Engineer: On this face of endoribonuclease L-PSP from Pseudomonadota, small nonpolar residues lie among charged ones. How does a binder cover the former while accommodating the latter? Ours is a nanobody, numbered sequentially along the chain rather than by an antibody scheme.

Target sequence: MSIKRFNSNSRLSGAVTFGELVFLSGQVPGDSRDAAGQTAEVLAKIDGLLAEAGSDKDHLLSATIYLSDIGRDFAAMNEVWSQWLSPDMAPTRTTLQAQLARPEVLVEITVIATRR

Starting nanobody: QVQLQESGGGLVQPGGSLRLSCAASGFTVNDYLMSWVRQAPGEGREWVSSIGAKSDITYYADSVKGRFTIARDNVKNTLYLLMDSLKSDDTAVYYCARFDPGTSKYSWGQGTQVTVSS

Structure prediction before any mutation:
């Protein structure tokens, strides 16, 4: 089995495949200023990377969701996340608070998936 | 070459309705996360609503949920925002935006003014 890398720079790859497994770097939002909009942006980036790697959101295994302020933003993030998922296709999930790379970043999500 | 052209704004009384349109060219609307974003005088841009790429899934800010509806017409390559029960707080310039997840960048229209005033 070989390792394939997608969307790479000197510090990271956006996605890496090994056999049937797909790993994504944590995705950060675009310009939206609230958690719901940022979540929609992050999930759009995840959709694009999964597709490049031969996967999709119906093949998720695990997700880790980081919020800069979980008390403020959990409900808004979770509403968008839940609408994004197909019925009965939820991965394992951990949601936690963390200090993220920039103060405007409210949500970051990383996933592990399997190929289609 | 990517162009977004909003229309349908105007002056409306509280409780009124408007339909905003965003005619897109240079890309297929269905292939991207499409959004409405608004900016009130003296404020930063505020996300309003999005519709997912190749998907019927729609998202709304809490401030507009139940009053606004985002829609896409793939034949006309056009994004809509149907606004009902308008309030003075909805007064803003409304922008249509395409989010490119590969570059993490938006393409923006020029905006259309919505003014809710008695």
């Amino acid at each position: 089995m070989s390792i394939k890398r997608f969307n790479s720079n000197s510090r990271l790859s956006g996605a890496v495949t090994f056999g049937e497994l797909v790993f994504l770097s944590g995705q950060v939002p675009g310009d939206s200023r609230d958690a719901a909009g940022q979540t929609a942006e992050v999930l759009a980036k995840i959709d694009g990377l999964l597709a490049e790697a031969g996967s999709d959101k119906d093949h998720l295994l695990s997700a880790t969701i980081y919020l800069s302020d979980i008390g403020r933003d959990f409900a808004a993030m979770n509403e968008v996340w839940s609408q994004w998922l197909s019925p009965d296709m939820a991965p394992t999930r951990t949601t936690l608070q963390a200090q993220l790379a920039r103060p405007e970043v409210l949500v970051e999500i990383t996933v592990i998936a399997t190929r289609r | 070459q990517v162009q977004l052209q909003e229309s349908g704004g105007g002056l409306v009384q509280p409780g009124g309705s408007l339909r905003l349109s965003c005619a897109a060219s240079g890309f297929t609307v269905n292939d991207y996360l499409m959004s409405w974003v608004r900016q009130a005088p003296g404020e930063g841009r505020e996300w309003v609503s999005s519709i997912g790429a190749k998907s019927d899934i729609t998202y709304y800010a809490d401030s507009v949920k139940g009053r606004f509806t985002i829609a896409r017409d793939n034949v006309k390559n056009t994004l809509y925002l149907l606004m009902d029960s308008l309030k003075s707080d909805d007064t803003a310039v409304y922008y249509c935006a395409r989010f490119d997840p590969g570059t993490s960048k938006y393409s923006w229209g020029q905006g259309t003014q919505v003014t809710v005033s008695s």

Analyst: The structures and effects here all come from prediction, with no binding measured. At the start, binder residues L33, W47, F99, P101, S104 and Y106 meet the target's helical stretch from A36 to K45. The binder's I57, Y59 and K65 reach a second stretch, from E79 to W84.

Engineer: What does P101T in CDR3 do?

Analyst: It gives a better predicted binder and becomes the working design. Threonine rests against target A44 and K45, as proline does, while binder I57 loses target Q83 and binder F99 loses target A44. These contacts don't explain the gain, though releasing proline's backbone constraint may help.

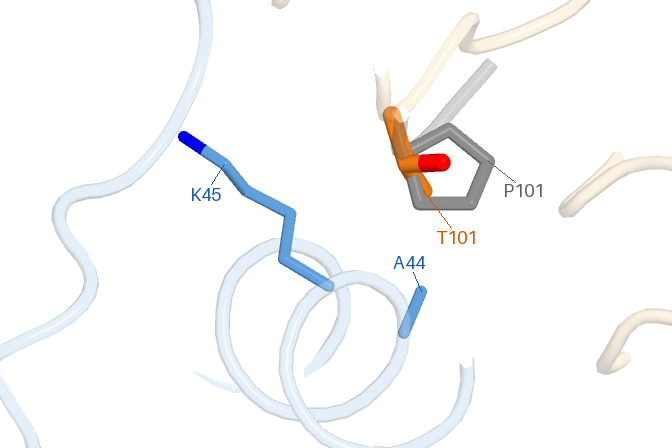
P101T beside target A44 and K45, with the old side chain gray, the new one orange and target residues blue. Only one of the repeated predictions is pictured each time, with dashes for its possible hydrogen bonds; the text goes by what most predictions agree on, which may be fewer bonds.

Engineer: How does L33Y in CDR1 fare?

Analyst: It is predicted to be severely damaging. Leucine fits against target A40, E41 and A44, whereas the tyrosine candidate cannot be placed reliably. The helix probably lies too close to admit a large ring.

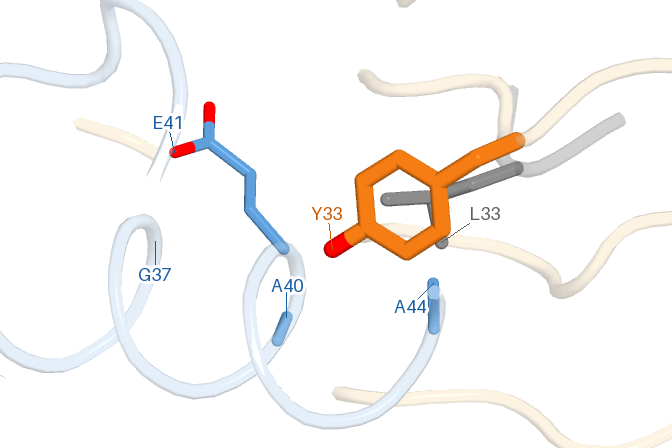
L33Y with target G37, A40, E41 and A44.

Engineer: And G52Q in CDR2?

Analyst: That candidate is a far better predicted binder. Glycine has no consistent contact, but glutamine hydrogen-bonds to target D47. Reaching this carboxylate plausibly outweighs the loss of packing between binder K65 and target E79. The working design now carries P101T and G52Q.

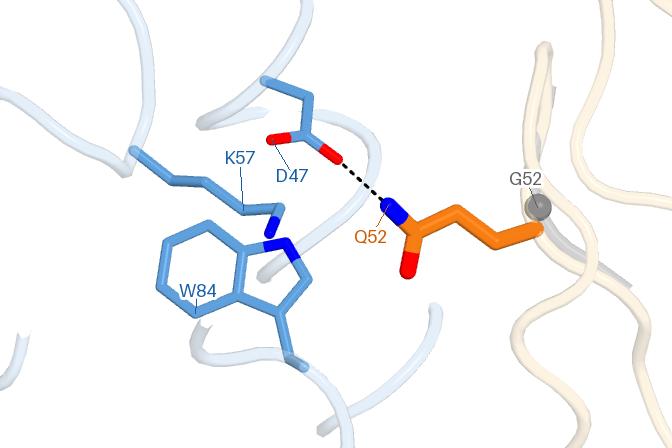
G52Q with target D47, K57 and W84.

Engineer: What comes of S104W in CDR3?

Analyst: A much poorer predicted binder. Serine offers a hydrogen bond to target K45, and with tryptophan no dependable arrangement of the complex emerges. The indole may simply be too bulky for this spot.

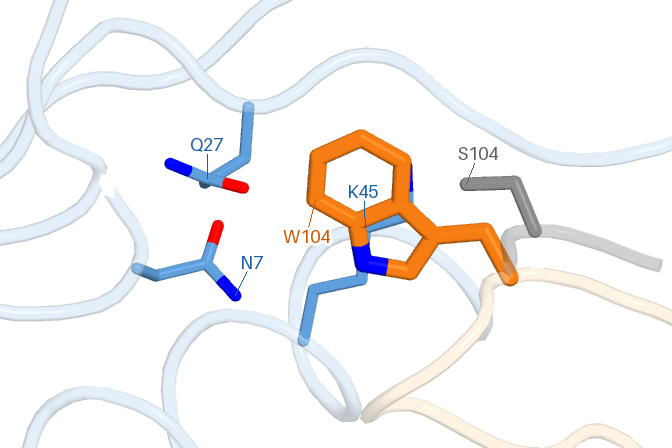
S104W with target N7, Q27 and K45.

Engineer: What about F99N in the same loop?

Analyst: The mutation is predicted to be highly damaging. Phenylalanine lies across target G30, E41 and K45, while asparagine leaves the binder's placement uncertain. Glutamate and lysine have hydrocarbon stems beneath their charged tips, which a ring probably covers better than a short amide can.

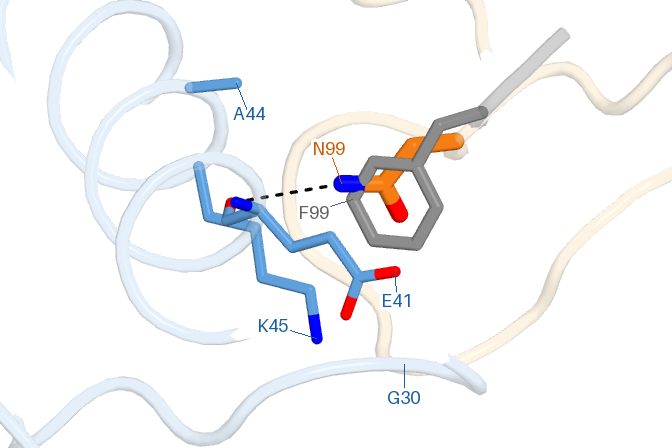
F99N with target G30, E41, A44 and K45.

Engineer: How does Y106T, also in CDR3, compare?

Analyst: It is a poorer predicted binder than the working design. Tyrosine leans on target D31 and E41 and hydrogen-bonds to E41. Threonine bonds to target K45 instead, and the nanobody sits differently. That suggests tyrosine's reach and broad face help set the orientation.

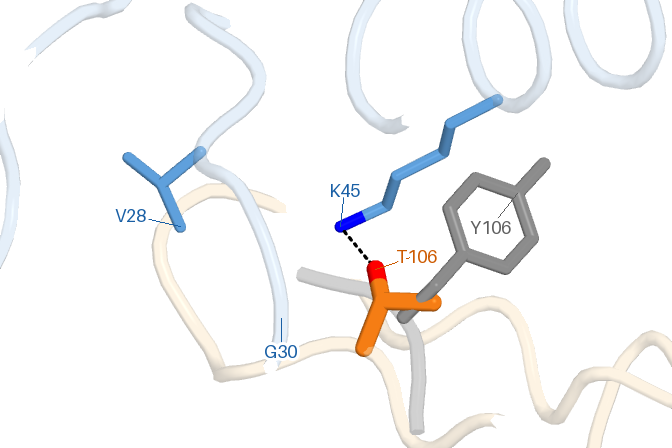
Y106T with target V28, G30 and K45, the old binder laid onto the new pose.

Engineer: Back in CDR2, what happens with Y59I?

Analyst: Predicted binding is much poorer. Tyrosine spans both helical stretches, touching target A40, V80 and Q83, and isoleucine keeps only V80 and Q83. Binder L33 also loses A40. Binder W47 gains contact with V80 and binder Y60 gains a backbone hydrogen bond to Q83, but these apparently cannot make up for the tyrosine.

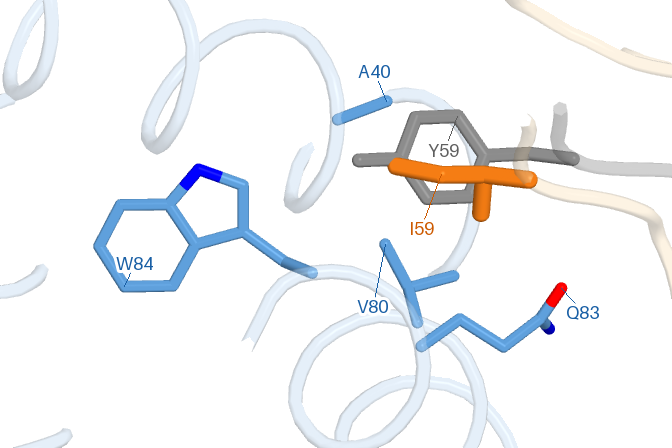
Y59I with target A40, V80, Q83 and W84.

Engineer: What is the effect of F99Y in CDR3?

Analyst: It is predicted to be strongly damaging. The ring still meets target G30, E41 and K45, and it adds a hydrogen bond to the G30 backbone, so the contacts don't account for the result. Perhaps taking the hydroxyl out of water costs more than its new bond returns.

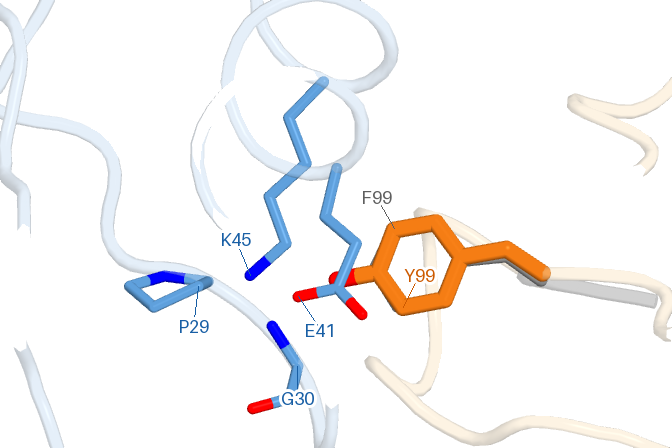
F99Y with target P29, G30, E41 and K45.

Engineer: And L33N in CDR1?

Analyst: This is a far poorer predicted binder. Leucine's fit against target A40, E41 and A44 gives way to an unresolved placement. Asparagine is similar in size, so polarity is the likely problem: alanine methyl groups offer an amide no hydrogen-bonding partner.

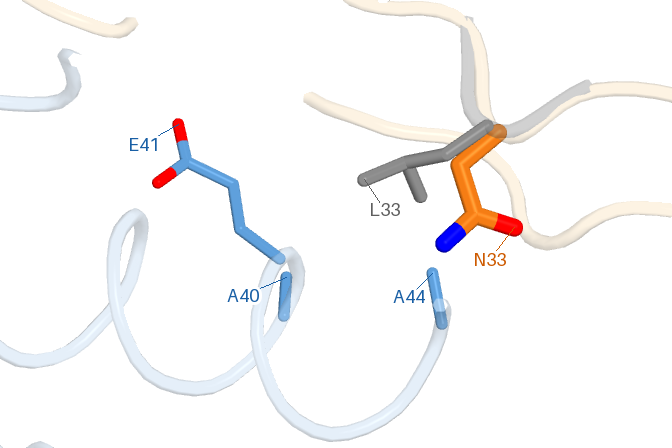
L33N with target A40, E41 and A44, the variant laid onto the earlier design's pose.

Engineer: Where does Y59F in CDR2 land?

Analyst: Far below the working design as a predicted binder. Phenylalanine touches target A40, V80 and Q83 just as tyrosine does, which leaves the loss unexplained by contacts. The comparison points to the hydroxyl, although no specific partner for it is evident.

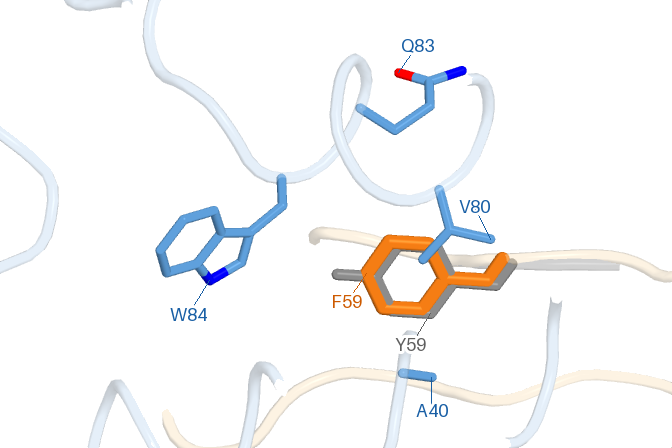
Y59F with target A40, V80, Q83 and W84.

Engineer: What about I57T, nearby in that loop?

Analyst: It is predicted to be damaging. Isoleucine sits against target W84, whereas threonine only grazes target K57, Q83 and W84. A smaller, more polar side chain presumably covers the indole less well. Binder Q52 picks up contact with target A44 without rescuing the candidate.

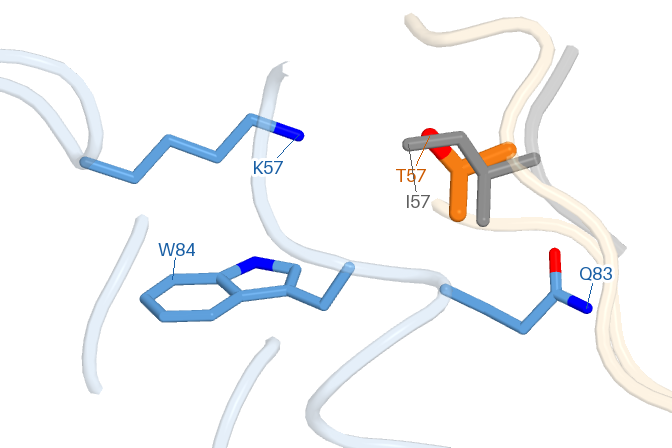
I57T with target K57, Q83 and W84.

Engineer: How does T101D in CDR3 turn out?

Analyst: The candidate is a much poorer predicted binder. Threonine contacts target A44 and K45, but aspartate keeps only K45 and forms no salt bridge with it. A nearby lysine doesn't guarantee a charge pair, and the carboxylate may lose water without compensation.

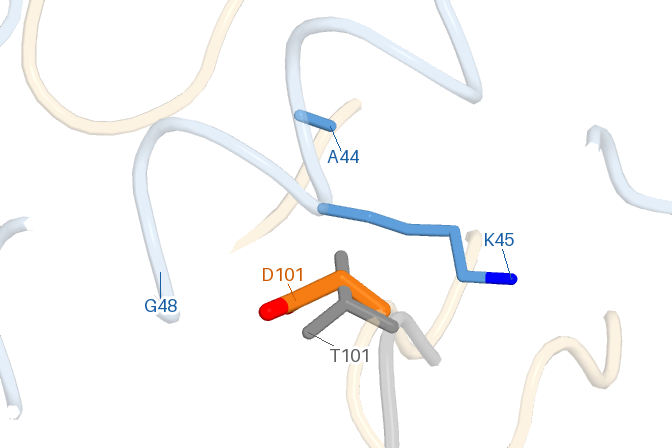
T101D with target A44, K45 and G48.

Engineer: And Q52R in CDR2?

Analyst: That mutation is predicted to be very damaging. Glutamine's hydrogen bond to target D47 becomes a salt bridge, and binder D62 is no longer close to the like charge of target E79. Both changes look helpful, but arginine also presses against target K57. Repulsion there, or the extra bulk, may override them.

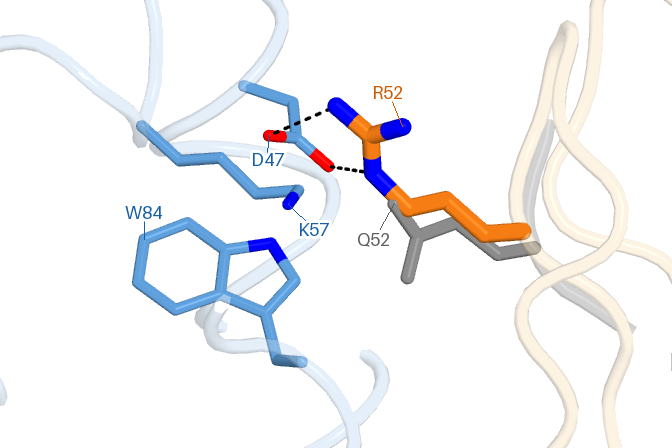
Q52R with target D47, K57 and W84.

Engineer: What does F99L in CDR3 give?

Analyst: A far poorer predicted binder. Of phenylalanine's target partners G30, E41 and K45, leucine retains only E41, and binder L33 loses target A40 as well. Being hydrophobic seems insufficient here without the breadth of the ring.

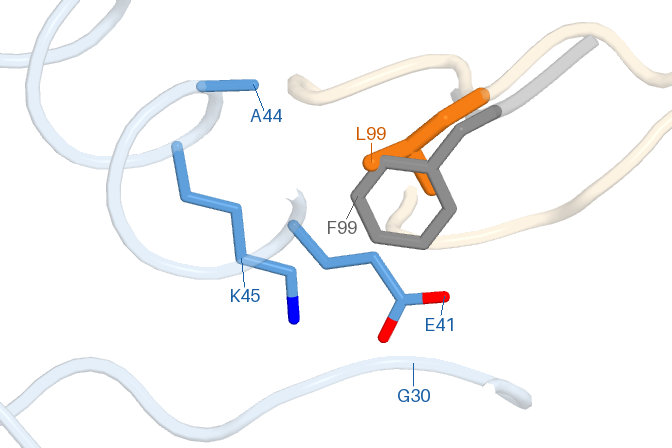
F99L with target G30, E41, A44 and K45.

Engineer: How about S104G in that loop?

Analyst: It is predicted to be tolerated, with essentially no change, and the working design keeps serine. Glycine gives up the hydrogen bond to target K45 and merely brushes that residue and target G30. The bond therefore seems to contribute little.

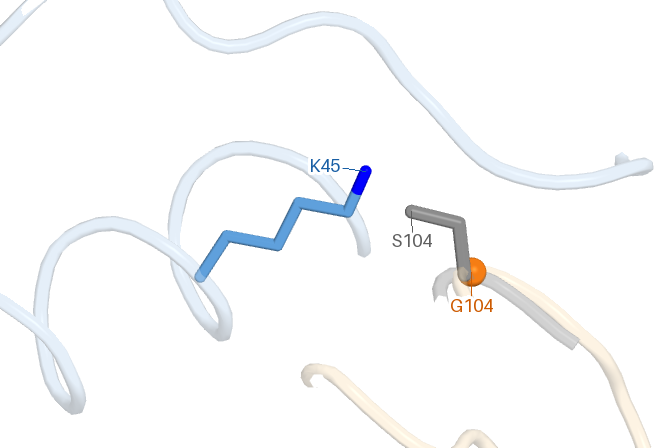
S104G with target K45.

Engineer: What follows from Y59A in CDR2?

Analyst: It is predicted to do heavy damage. Tyrosine's contacts with target A40, V80 and Q83 are replaced by no trustworthy binding arrangement at all. A methyl group is probably much too short to span those residues.

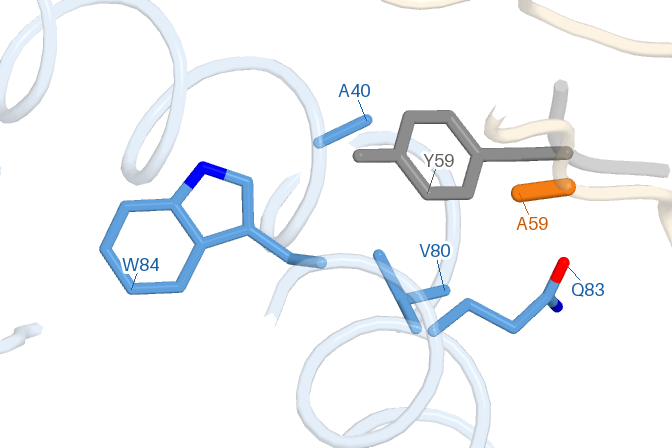
Y59A with target A40, V80, Q83 and W84.

Engineer: And T101V in CDR3?

Analyst: Valine makes a poorer predicted binder. Both side chains lie against target A44 and K45, so the contacts offer no explanation. Their shapes are nearly alike, which suggests threonine's hydroxyl helps, perhaps through contact with water or by shaping the loop.

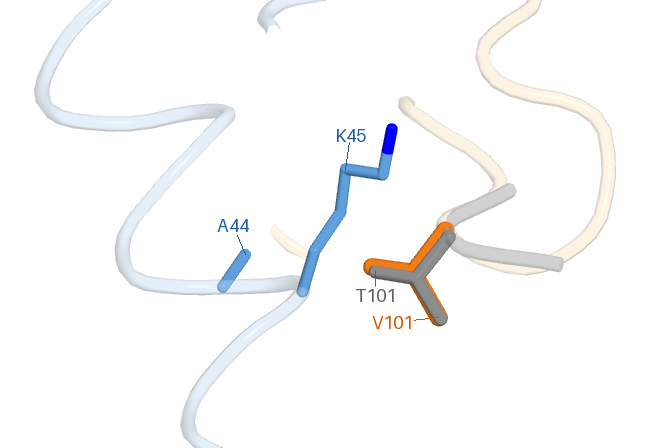
T101V with target A44 and K45.

Engineer: How does S104H in CDR3 fare?

Analyst: It is predicted to be severely damaging. Histidine rests against target K45 in place of serine's hydrogen bond. Since glycine loses that bond harmlessly and tryptophan is also damaging, size is the likelier cause.

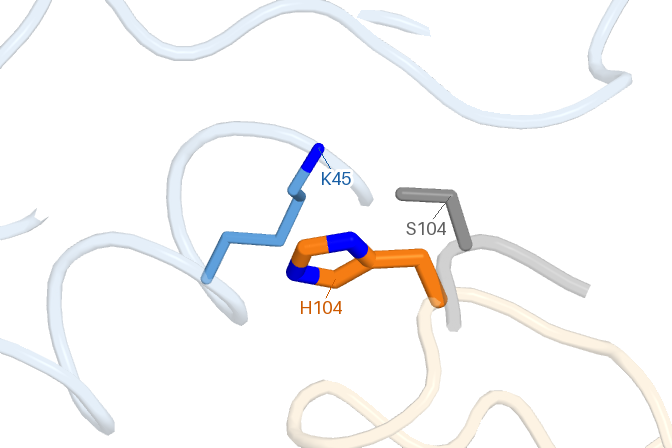
S104H with target K45.

Engineer: Which design comes out best overall?

Analyst: The one carrying G52Q and P101T. It is a far better predicted binder than the start, with a confidently modelled interface.

Its sequence: QVQLQESGGGLVQPGGSLRLSCAASGFTVNDYLMSWVRQAPGEGREWVSSIQAKSDITYYADSVKGRFTIARDNVKNTLYLLMDSLKSDDTAVYYCARFDTGTSKYSWGQGTQVTVSS

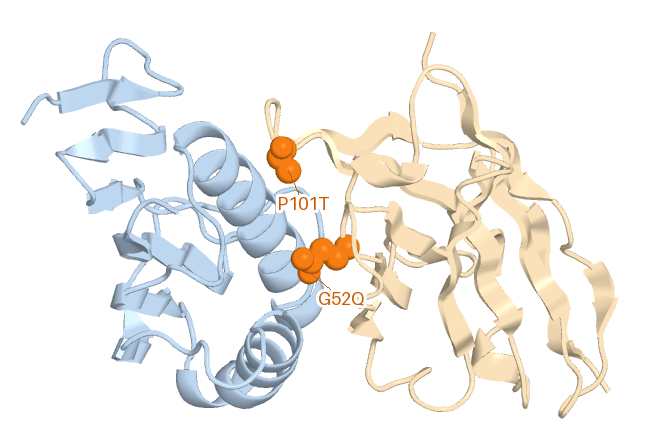
The whole final complex, with the target pale blue, the binder pale orange and the side chains from G52Q and P101T as orange spheres.

Engineer: So what does this target want from a binder?

Analyst: The predictions favor closely fitted cover over its helices. On the binder, that means leucine at 33 against target A40 and A44, phenylalanine at 99 across target G30, E41 and K45, and isoleucine at 57 on target W84. Tyrosine is preferred at 59, hydroxyl included, and at 106, where it bonds to target E41. In the framework, W47 meets target D34, A36 and G37, and K65 forms a salt bridge with target E79, though no candidate tests either position.

Around that core, they favor neutral polar side chains: glutamine at 52 reaching target D47, and threonine at 101 beside target A44 and K45. Position 104 does best kept small, as serine or glycine. They disfavor bulk at 33 and 104, a short amide at 33 or 99, smaller replacements for the rings, a hydroxyl on the ring at 99, and arginine at 52 or aspartate at 101, even with an opposite charge close by.